# Side-chain replacements in an antibody Fv against a phage tail assembly protein

The target is the phage tail assembly protein of Rhizobium sp. Root149.

Target sequence: MMMVTVTLKKPVEHDGGKLTELHFNREAEVGDMILASRFSTNEEKTAVMLAALSDTPLPLFKKIKLPDFNRILDQTKHLLSDLEGNE

Starting Fv, with heavy (HC) and light (LC) chains each numbered sequentially: VH: EVQLVESGGGLVQPGGSLRLSCAASGFTLSSYYMHWVRQAPGKGLEWVASINLGEGSTSYADSVKGRFTISADTSKNTAYLQMNSLRAEDTAVYYCARGGDWYTDVLSPELYFAYWGQGTLVTVSS VL: DIQMTQSPSSLSASVGDRVTITCRASQSINFSLAWYQQKPGKAPKLLIYSALFLQSGVPSRFSGSRSGTDFTLTISSLQPEDFATYYCQQGRRSTPKWTFGQGTKVEIK

Predicted starting complex, target first:
Amino acid sequence: MMMVTVTLKKPVEHDGGKLTELHFNREAEVGDMILASRFSTNEEKTAVMLAALSDTPLPLFKKIKLPDFNRILDQTKHLLSDLEGNE
Amino acid sequence: EVQLVESGGGLVQPGGSLRLSCAASGFTLSSYYMHWVRQAPGKGLEWVASINLGEGSTSYADSVKGRFTISADTSKNTAYLQMNSLRAEDTAVYYCARGGDWYTDVLSPELYFAYWGQGTLVTVSS
Amino acid sequence: DIQMTQSPSSLSASVGDRVTITCRASQSINFSLAWYQQKPGKAPKLLIYSALFLQSGVPSRFSGSRSGTDFTLTISSLQPEDFATYYCQQGRRSTPKWTFGQGTKVEIK
């Protein structure tokens, strides 16, 4: 199973949507890289890639607290390593 | 202005073939997902097939896999649906549709059917 | 495959009513859901994309919400032009098959 689920310790809300957990259920594609290339820093590119892989709207993803984001990054690094080189 | 115009529908016998066309204007076809969605008389919407030439991907509903082929001709800015081995249950209005515009706060707008043509009727009957 | 179960299949309502239509996905689709309106003899029209966001040109009386795999389209005050059939649709790159709910016909009471 390629699925990774990360439960947020601090859920986020936006306009009738609540994000309590993220499901990472696909491999990254060239389209994800093209989208991320519109951002200048590796941190932004990584966040955009993770938002895309979890089908999470960027306004909601941007509200994820940093401790939760670090847990997301740690648990999903295998999905990103080939796209970002030596992460 | 984005416009999609379907053509090629008509009456065909079971086992026959038709090719539908979707002439696109106001955008470059290869930059988007293009879809075919059908609606049998009095019934709901059913996705049929999708193509993105830039990513080289195609997908088909199980009900049409092996019988239908989606393709595109970028020089004519036109998508196609080749329908072979037609059956009575393929009778429907066939819509072509395009995904939403890129560069939004939502990271995959191309997967929603933002623009639709008027539809073309395919009737499969003896 | 992901199934979208839409309810109710039809409803009767009066102008000014608050109308709520729901879709349930058979498995997690995150926010990858859209809502469409279709009037007889016309192509569908996109109302809501990514579960929450209003398409340009769509009146603000339409809104979308999500709780887990349950999605809701709300019309806060039904207008005469809102009598139509409504469909939800899922679409994700992770499962590149697009599926629609069965539709909800909204009729005048």

All structures here are computer models, and their effects on binding are predicted rather than measured.

## The light-chain loops and HC CDR3

The first mutant, LC F31V/R92D, is expected to be a much weaker binder than its parent, the starting design. In the parent, LC F31 in CDR1 rests against target L19, P57 and L60 and shares a backbone hydrogen bond with target D55, while LC R92 in CDR3 forms a salt bridge to the same aspartate. The mutant cannot be placed reliably on the target. Valine may be too short for the hydrophobic patch, and the new aspartate could repel target D55.

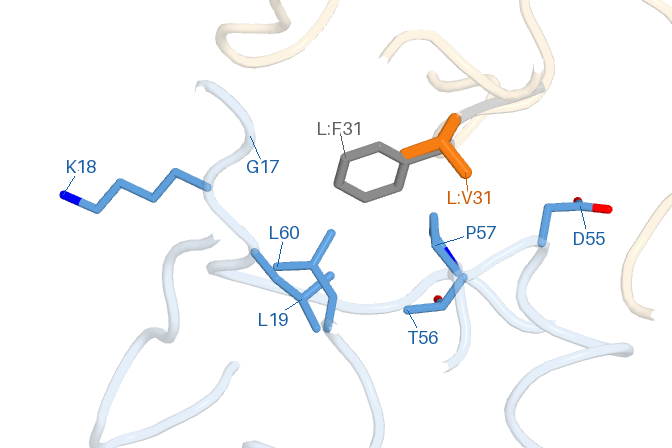
LC F31V overlaid on the parent's pose near target L19, D55, P57 and L60, with the old side chain gray, the new one orange and target residues blue. These views use one predicted model apiece and draw its polar contacts as dashes; only those that persist from model to model count as bonds in the text.

HC L107D with LC L52K is also expected to bind much more weakly. HC L107, in CDR3, occupies a nonpolar surface formed by target L35, V48, A51, A52 and L58, and LC L52, in CDR2, lies against target G17. With both leucines replaced by charged residues, no dependable complex emerges. Burying an aspartate among nonpolar groups is a plausible cause, although the lysine may contribute.

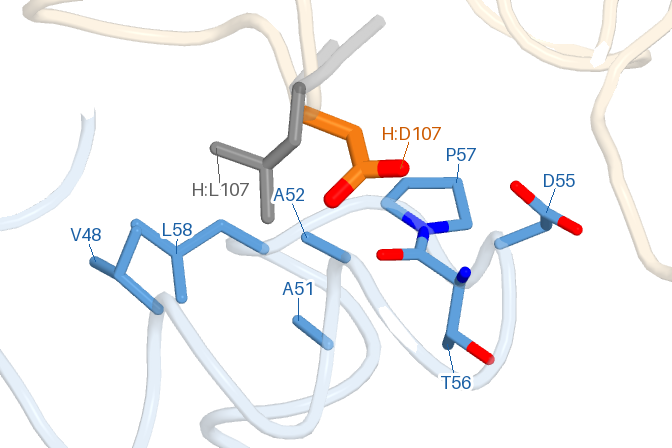
HC L107D beside target V48, A51, A52 and L58.

For LC F31L/R93K, the prediction is a much weaker binder, with no well-defined binding mode. LC R93, in CDR3, originally makes salt bridges to target E29 and D32 while lying against the like-charged target R26. Lysine retains the charge and leucine remains hydrophobic, so the loss may reflect shape: the flat ring of LC F31, the guanidinium group of LC R93, or both.

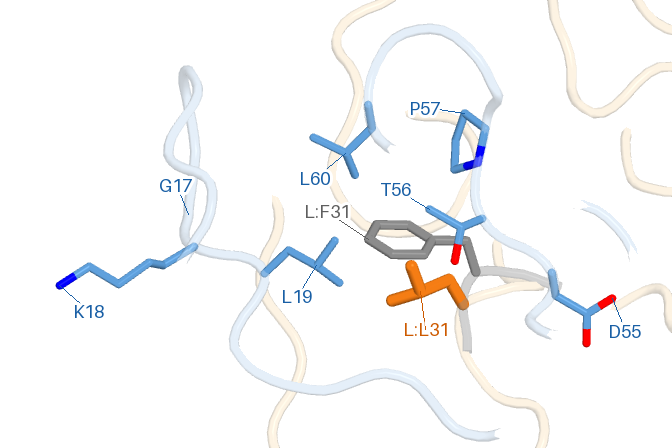
LC F31L near target L19, P57 and L60.

LC L52G/R93W is expected to be a much weaker binder as well, and its position on the target is uncertain. Glycine removes the side chain that meets target G17, and tryptophan puts a large ring in place of the salt bridges to target E29 and D32. The two effects cannot be separated.

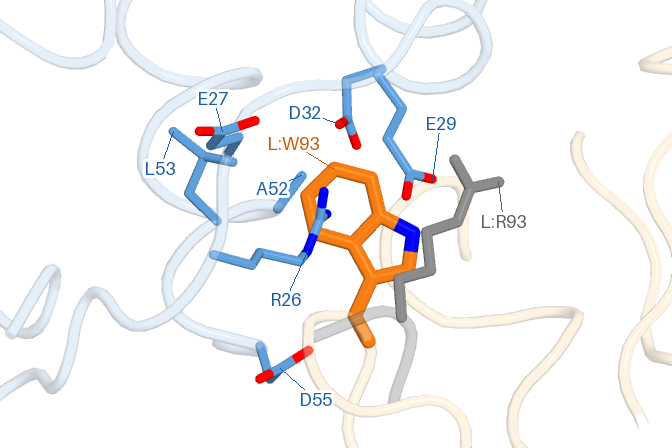
LC R93W overlaid on the parent's pose near target R26, E29 and D32.

Combining HC Y103F with LC S32Y gives a mutant expected to bind much more weakly. In the parent, HC Y103 only grazes target R38, and LC S32 only grazes target D55. Such marginal contacts do not explain why the model finds no settled arrangement, though tyrosine may be too bulky for the serine's place.

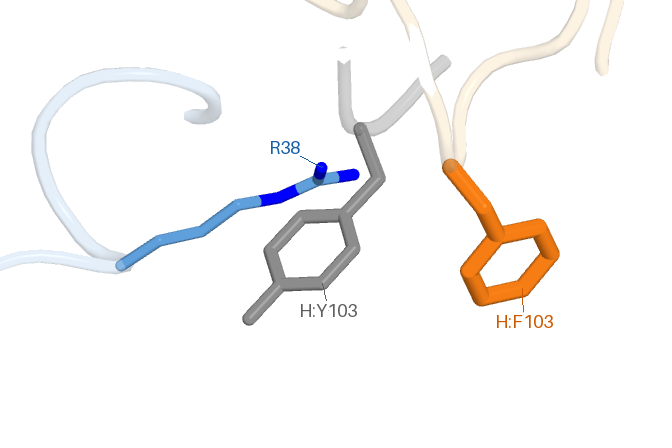
HC Y103F overlaid on the parent's pose beside target R38.

A much weaker binder is likewise expected from HC W102S with LC L52Y, which yields no trustworthy complex. HC W102 makes only glancing contact with target R38, and LC L52 sits at target G17. The contacts offer little explanation, but the tryptophan might support the shape of HC CDR3. The starting design remains the parent.

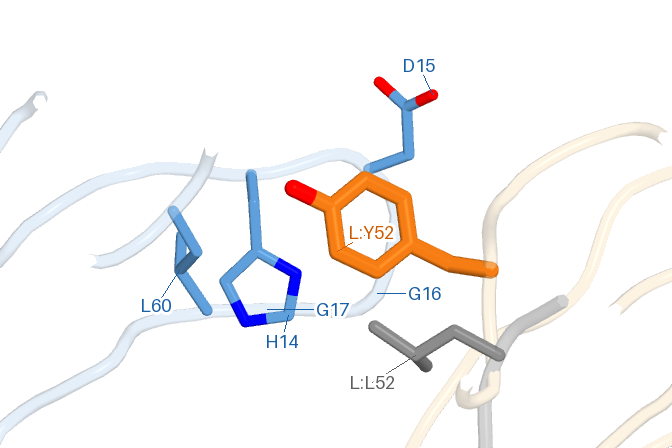
LC L52Y near target H14, G16, G17 and L60.

## The CDR3 loops and the two CDR2 edges

HC L107M with LC P96K is expected to be a stronger binder. The flexible methionine keeps the contacts with target V48, A51, A52 and L58, gives up L35 and reaches T56 and P57. LC P96 has no steady partner, whereas the lysine forms a salt bridge with target E29. Elsewhere, HC E55 meets target G31, LC S50 meets P57 and LC L52 meets H14, while LC CDR1 loosens its hold on target H23 and S54. The salt bridge is an attractive explanation, but neither replacement is tested alone. Both are carried into the new parent.

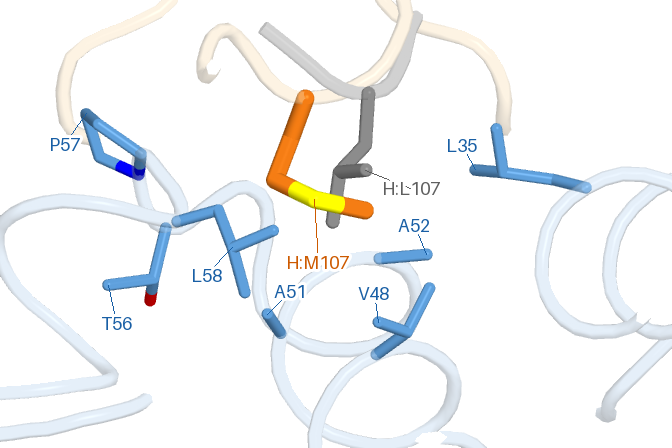
HC L107M among target V48, A51, A52, T56, P57 and L58.

Against this parent, LC F31L/R93N is expected to be a much weaker binder, and no reliable complex forms in the model. Leucine replaces the ring lying on target L19, P57 and L60. Asparagine replaces an arginine that now bonds to the backbone of target G31 and pairs with D32. Both mutants containing LC F31L fare badly, which points toward the missing ring, although both also alter LC R93.

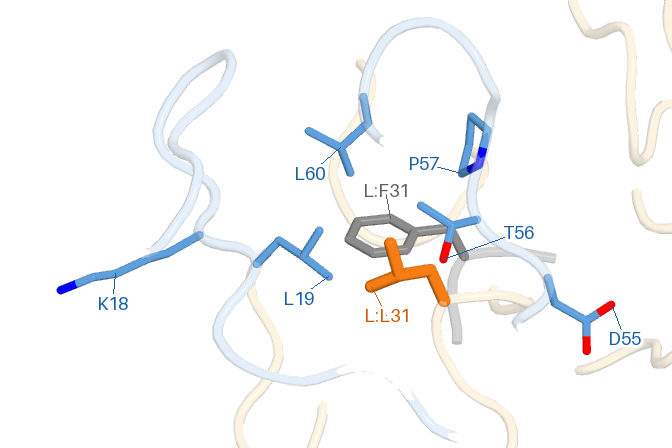
LC F31L beside target L19, D55, P57 and L60.

LC L52V/K96H is expected to bind more weakly. The shorter valine still touches target H14 but no longer reaches G16 or G17. Histidine, shorter than lysine and mostly uncharged, loses the salt bridge to target E29, and HC E55 also leaves target G31. The result is consistent with a useful role for the lysine without isolating it.

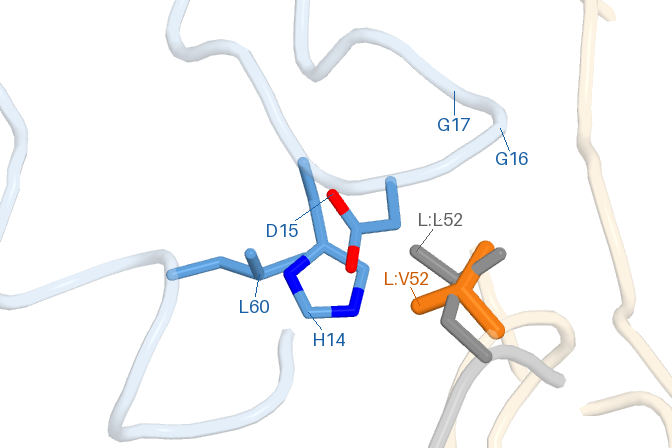
LC L52V near target H14, G16 and G17.

The expectation for HC E55T with LC S94A is also a weaker binder. Threonine loses the contact that HC E55, in CDR2, makes with target G31, whereas alanine lies against target R26 just as the serine does. The shortened heavy-chain residue is therefore the more visible suspect, and the parent is retained.

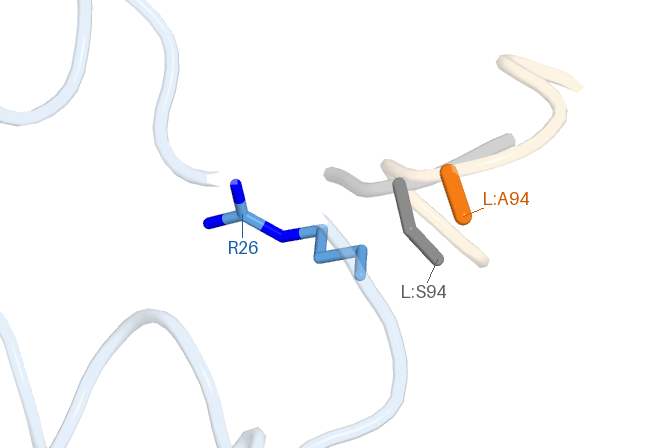
LC S94A beside target R26.

## LC CDR1 and its neighbors

LC S28V/N30D is expected to be a stronger binder. LC S28 has no lasting contact, and valine brushes target H23. LC N30 hydrogen-bonds to the backbone of target S54 and D55; aspartate instead bonds to target H23 while staying against D55. The gain near the histidine may outweigh the cost of bringing two carboxylates together. This mutant becomes the parent.

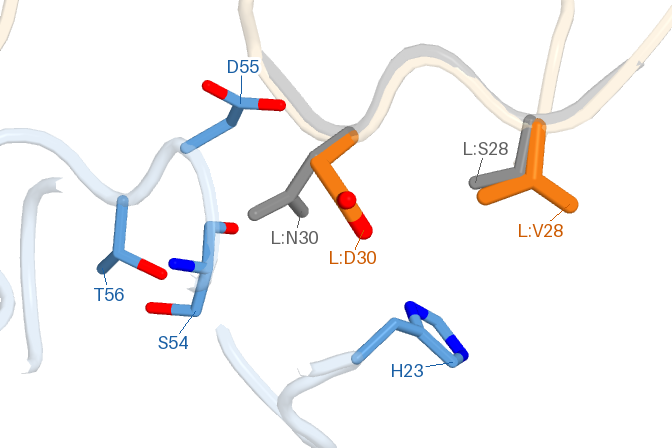
LC S28V/N30D near target H23, S54 and D55.

The double reversion HC M107L with LC D30N is expected to bind about as well as the parent. Leucine recovers target L35 and releases T56 and P57. Asparagine exchanges the aspartate's bond to target H23 for bonds to the backbone of H23 and S54 and to D55, while the salt bridge from LC R92 to target D55 disappears. The earlier gains may thus owe more to LC P96K and LC S28V, unless these reversions offset each other. Neither reversion is kept.

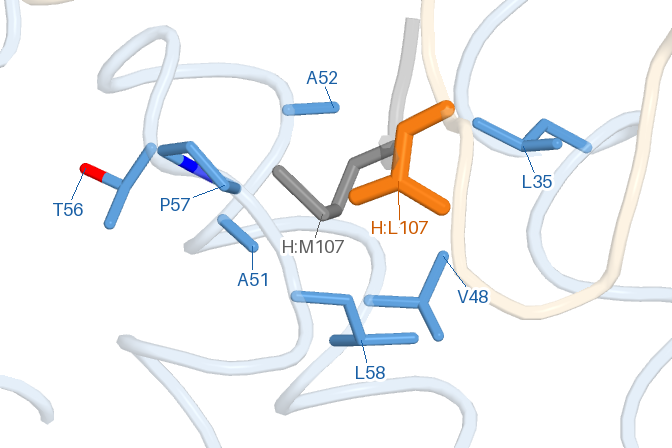
HC M107L among target L35, A51, A52 and L58.

With LC D30E/F53W, a much weaker binder is expected, and the binding mode becomes uncertain. LC D30 sits between target H23 and D55, and LC F53, in CDR2, covers target H14, P57, P59 and L60. Both replacements preserve chemistry but add size, suggesting that at least one site has little spare room.

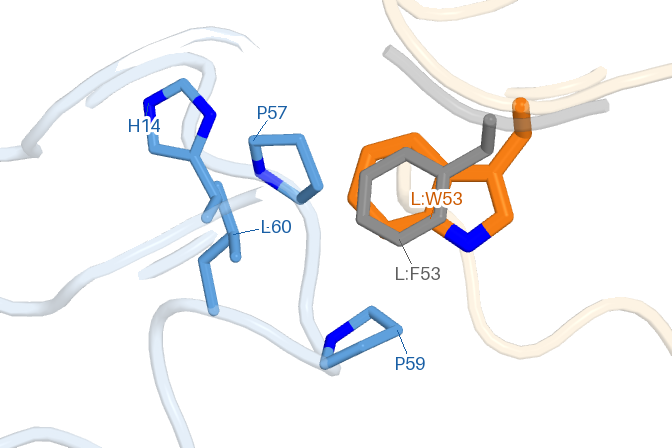
LC F53W beside target H14, P57, P59 and L60.

LC I29E/L52V is expected to be much weaker as a binder, with no convincing placement on the target. LC I29 makes scant contact with target D55, and LC L52 lies on target H14 and G16. Because LC L52V still allows a defined complex in an earlier mutant, the glutamate is the likelier cause. It could repel target D55 or disturb the fold of LC CDR1.

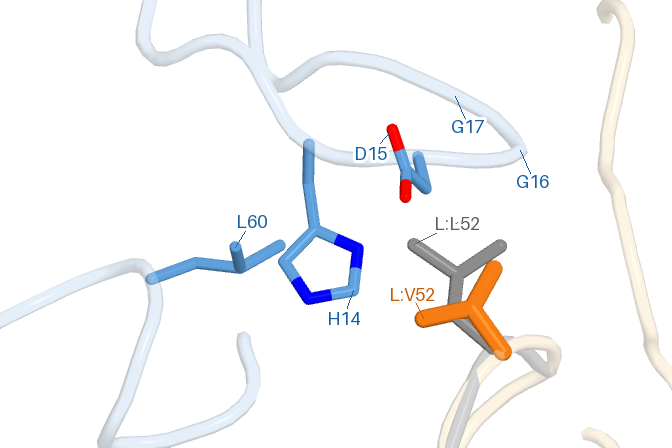
LC L52V overlaid on the parent's pose near target H14 and G16.

## The loops facing target R38, D55 and H14

HC W102Y with LC R93S is expected to be a stronger binder. Tyrosine preserves the tryptophan's contacts with target L35 and R38 and adds a hydrogen bond to R38 involving the backbone. Serine gives up the salt bridge to target D32, but removes a positive charge beside target R26 and hydrogen-bonds to both R26 and D55. LC S32 also bonds to target D55, and HC E55 to the backbone of target G31, while LC R92 loses its salt bridge to target D55. These hydrogen bonds may more than repay the lost ion pairs, though the credit cannot be divided. Both replacements pass to the new parent.

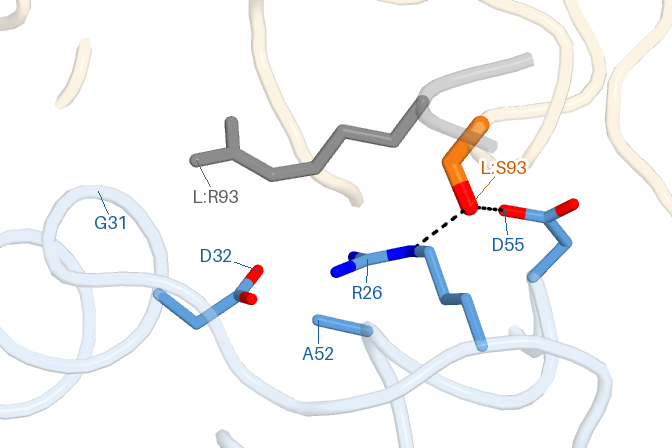
LC R93S near target R26, D32 and D55.

HC G56D with LC R92Y is expected to leave binding essentially unchanged. Neither residue at HC position 56 engages the target steadily. LC R92 now only skims target M3, N25 and D55, whereas tyrosine lies against N25 and D55 and hydrogen-bonds to N25. These added contacts bring no evident net benefit, and the parent stands.

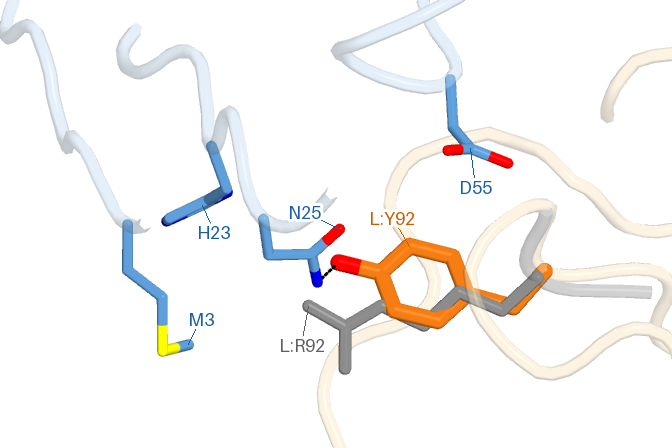
LC R92Y near target M3, N25 and D55.

LC F31Y/L52F is expected to be neither a stronger nor a weaker binder. Tyrosine retains the original ring's contacts and adds a hydrogen bond to target H14, while the new phenylalanine keeps target H14 and G16 and extends to L60. However, LC F53 loses target H14 and L60, and LC S50 loses target P57. The rings seem to redistribute the same surface, and the pair is not adopted.

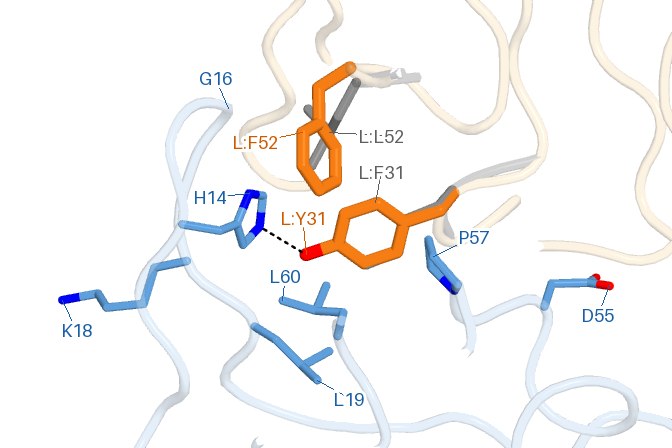
LC F31Y/L52F near target H14, G16, L19, P57 and L60.

## The interface as a whole

The best design carries HC W102Y/L107M and LC S28V/N30D/R93S/P96K. Its interface is modelled with confidence, and it is expected to be a much stronger binder than the starting Fv.

Final sequence: VH: EVQLVESGGGLVQPGGSLRLSCAASGFTLSSYYMHWVRQAPGKGLEWVASINLGEGSTSYADSVKGRFTISADTSKNTAYLQMNSLRAEDTAVYYCARGGDYYTDVMSPELYFAYWGQGTLVTVSS VL: DIQMTQSPSSLSASVGDRVTITCRASQVIDFSLAWYQQKPGKAPKLLIYSALFLQSGVPSRFSGSRSGTDFTLTISSLQPEDFATYYCQQGRSSTKKWTFGQGTKVEIK

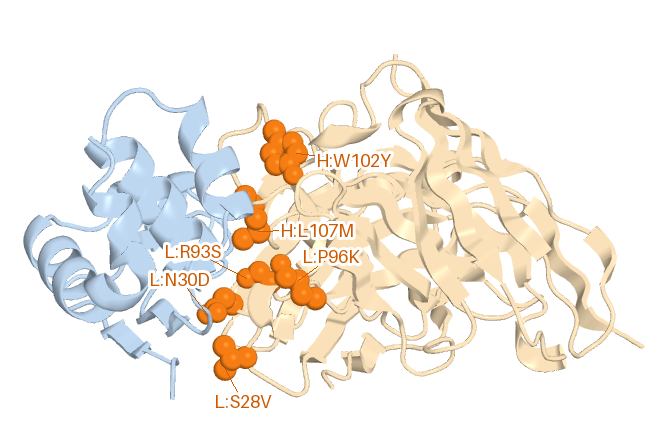
The whole final complex, with the target pale blue, the binder pale orange and side chains that differ from the start as orange spheres.

The predictions favor a binder that covers the target's hydrophobic patch at L19, P57, P59 and L60 with aromatic rings: phenylalanine or tyrosine at LC 31 and phenylalanine at LC 53. Leucine or phenylalanine suits LC 52 beside target H14 and G16, and methionine or leucine suits HC 107. Backbone hydrogen bonds from HC V106 to target L58, LC F31 to target D55 and LC R66 to target G16 accompany this packing.

At the polar sites, the predictions favor serines at LC 32 and LC 93 around target D55 and R26, lysine at LC 96 opposite target E29, and glutamate at HC 55 against target G31. Tyrosine at HC 102 fits target L35 and R38, while valine at LC 28 and aspartate or asparagine at LC 30 suit target H23.

Because all replacements come in pairs, the cautions are provisional. The predictions discourage aliphatic residues at LC 31, charges at HC 107, LC 29 or LC 52, a small residue at HC 102, and added bulk at LC 30, LC 32 or LC 53.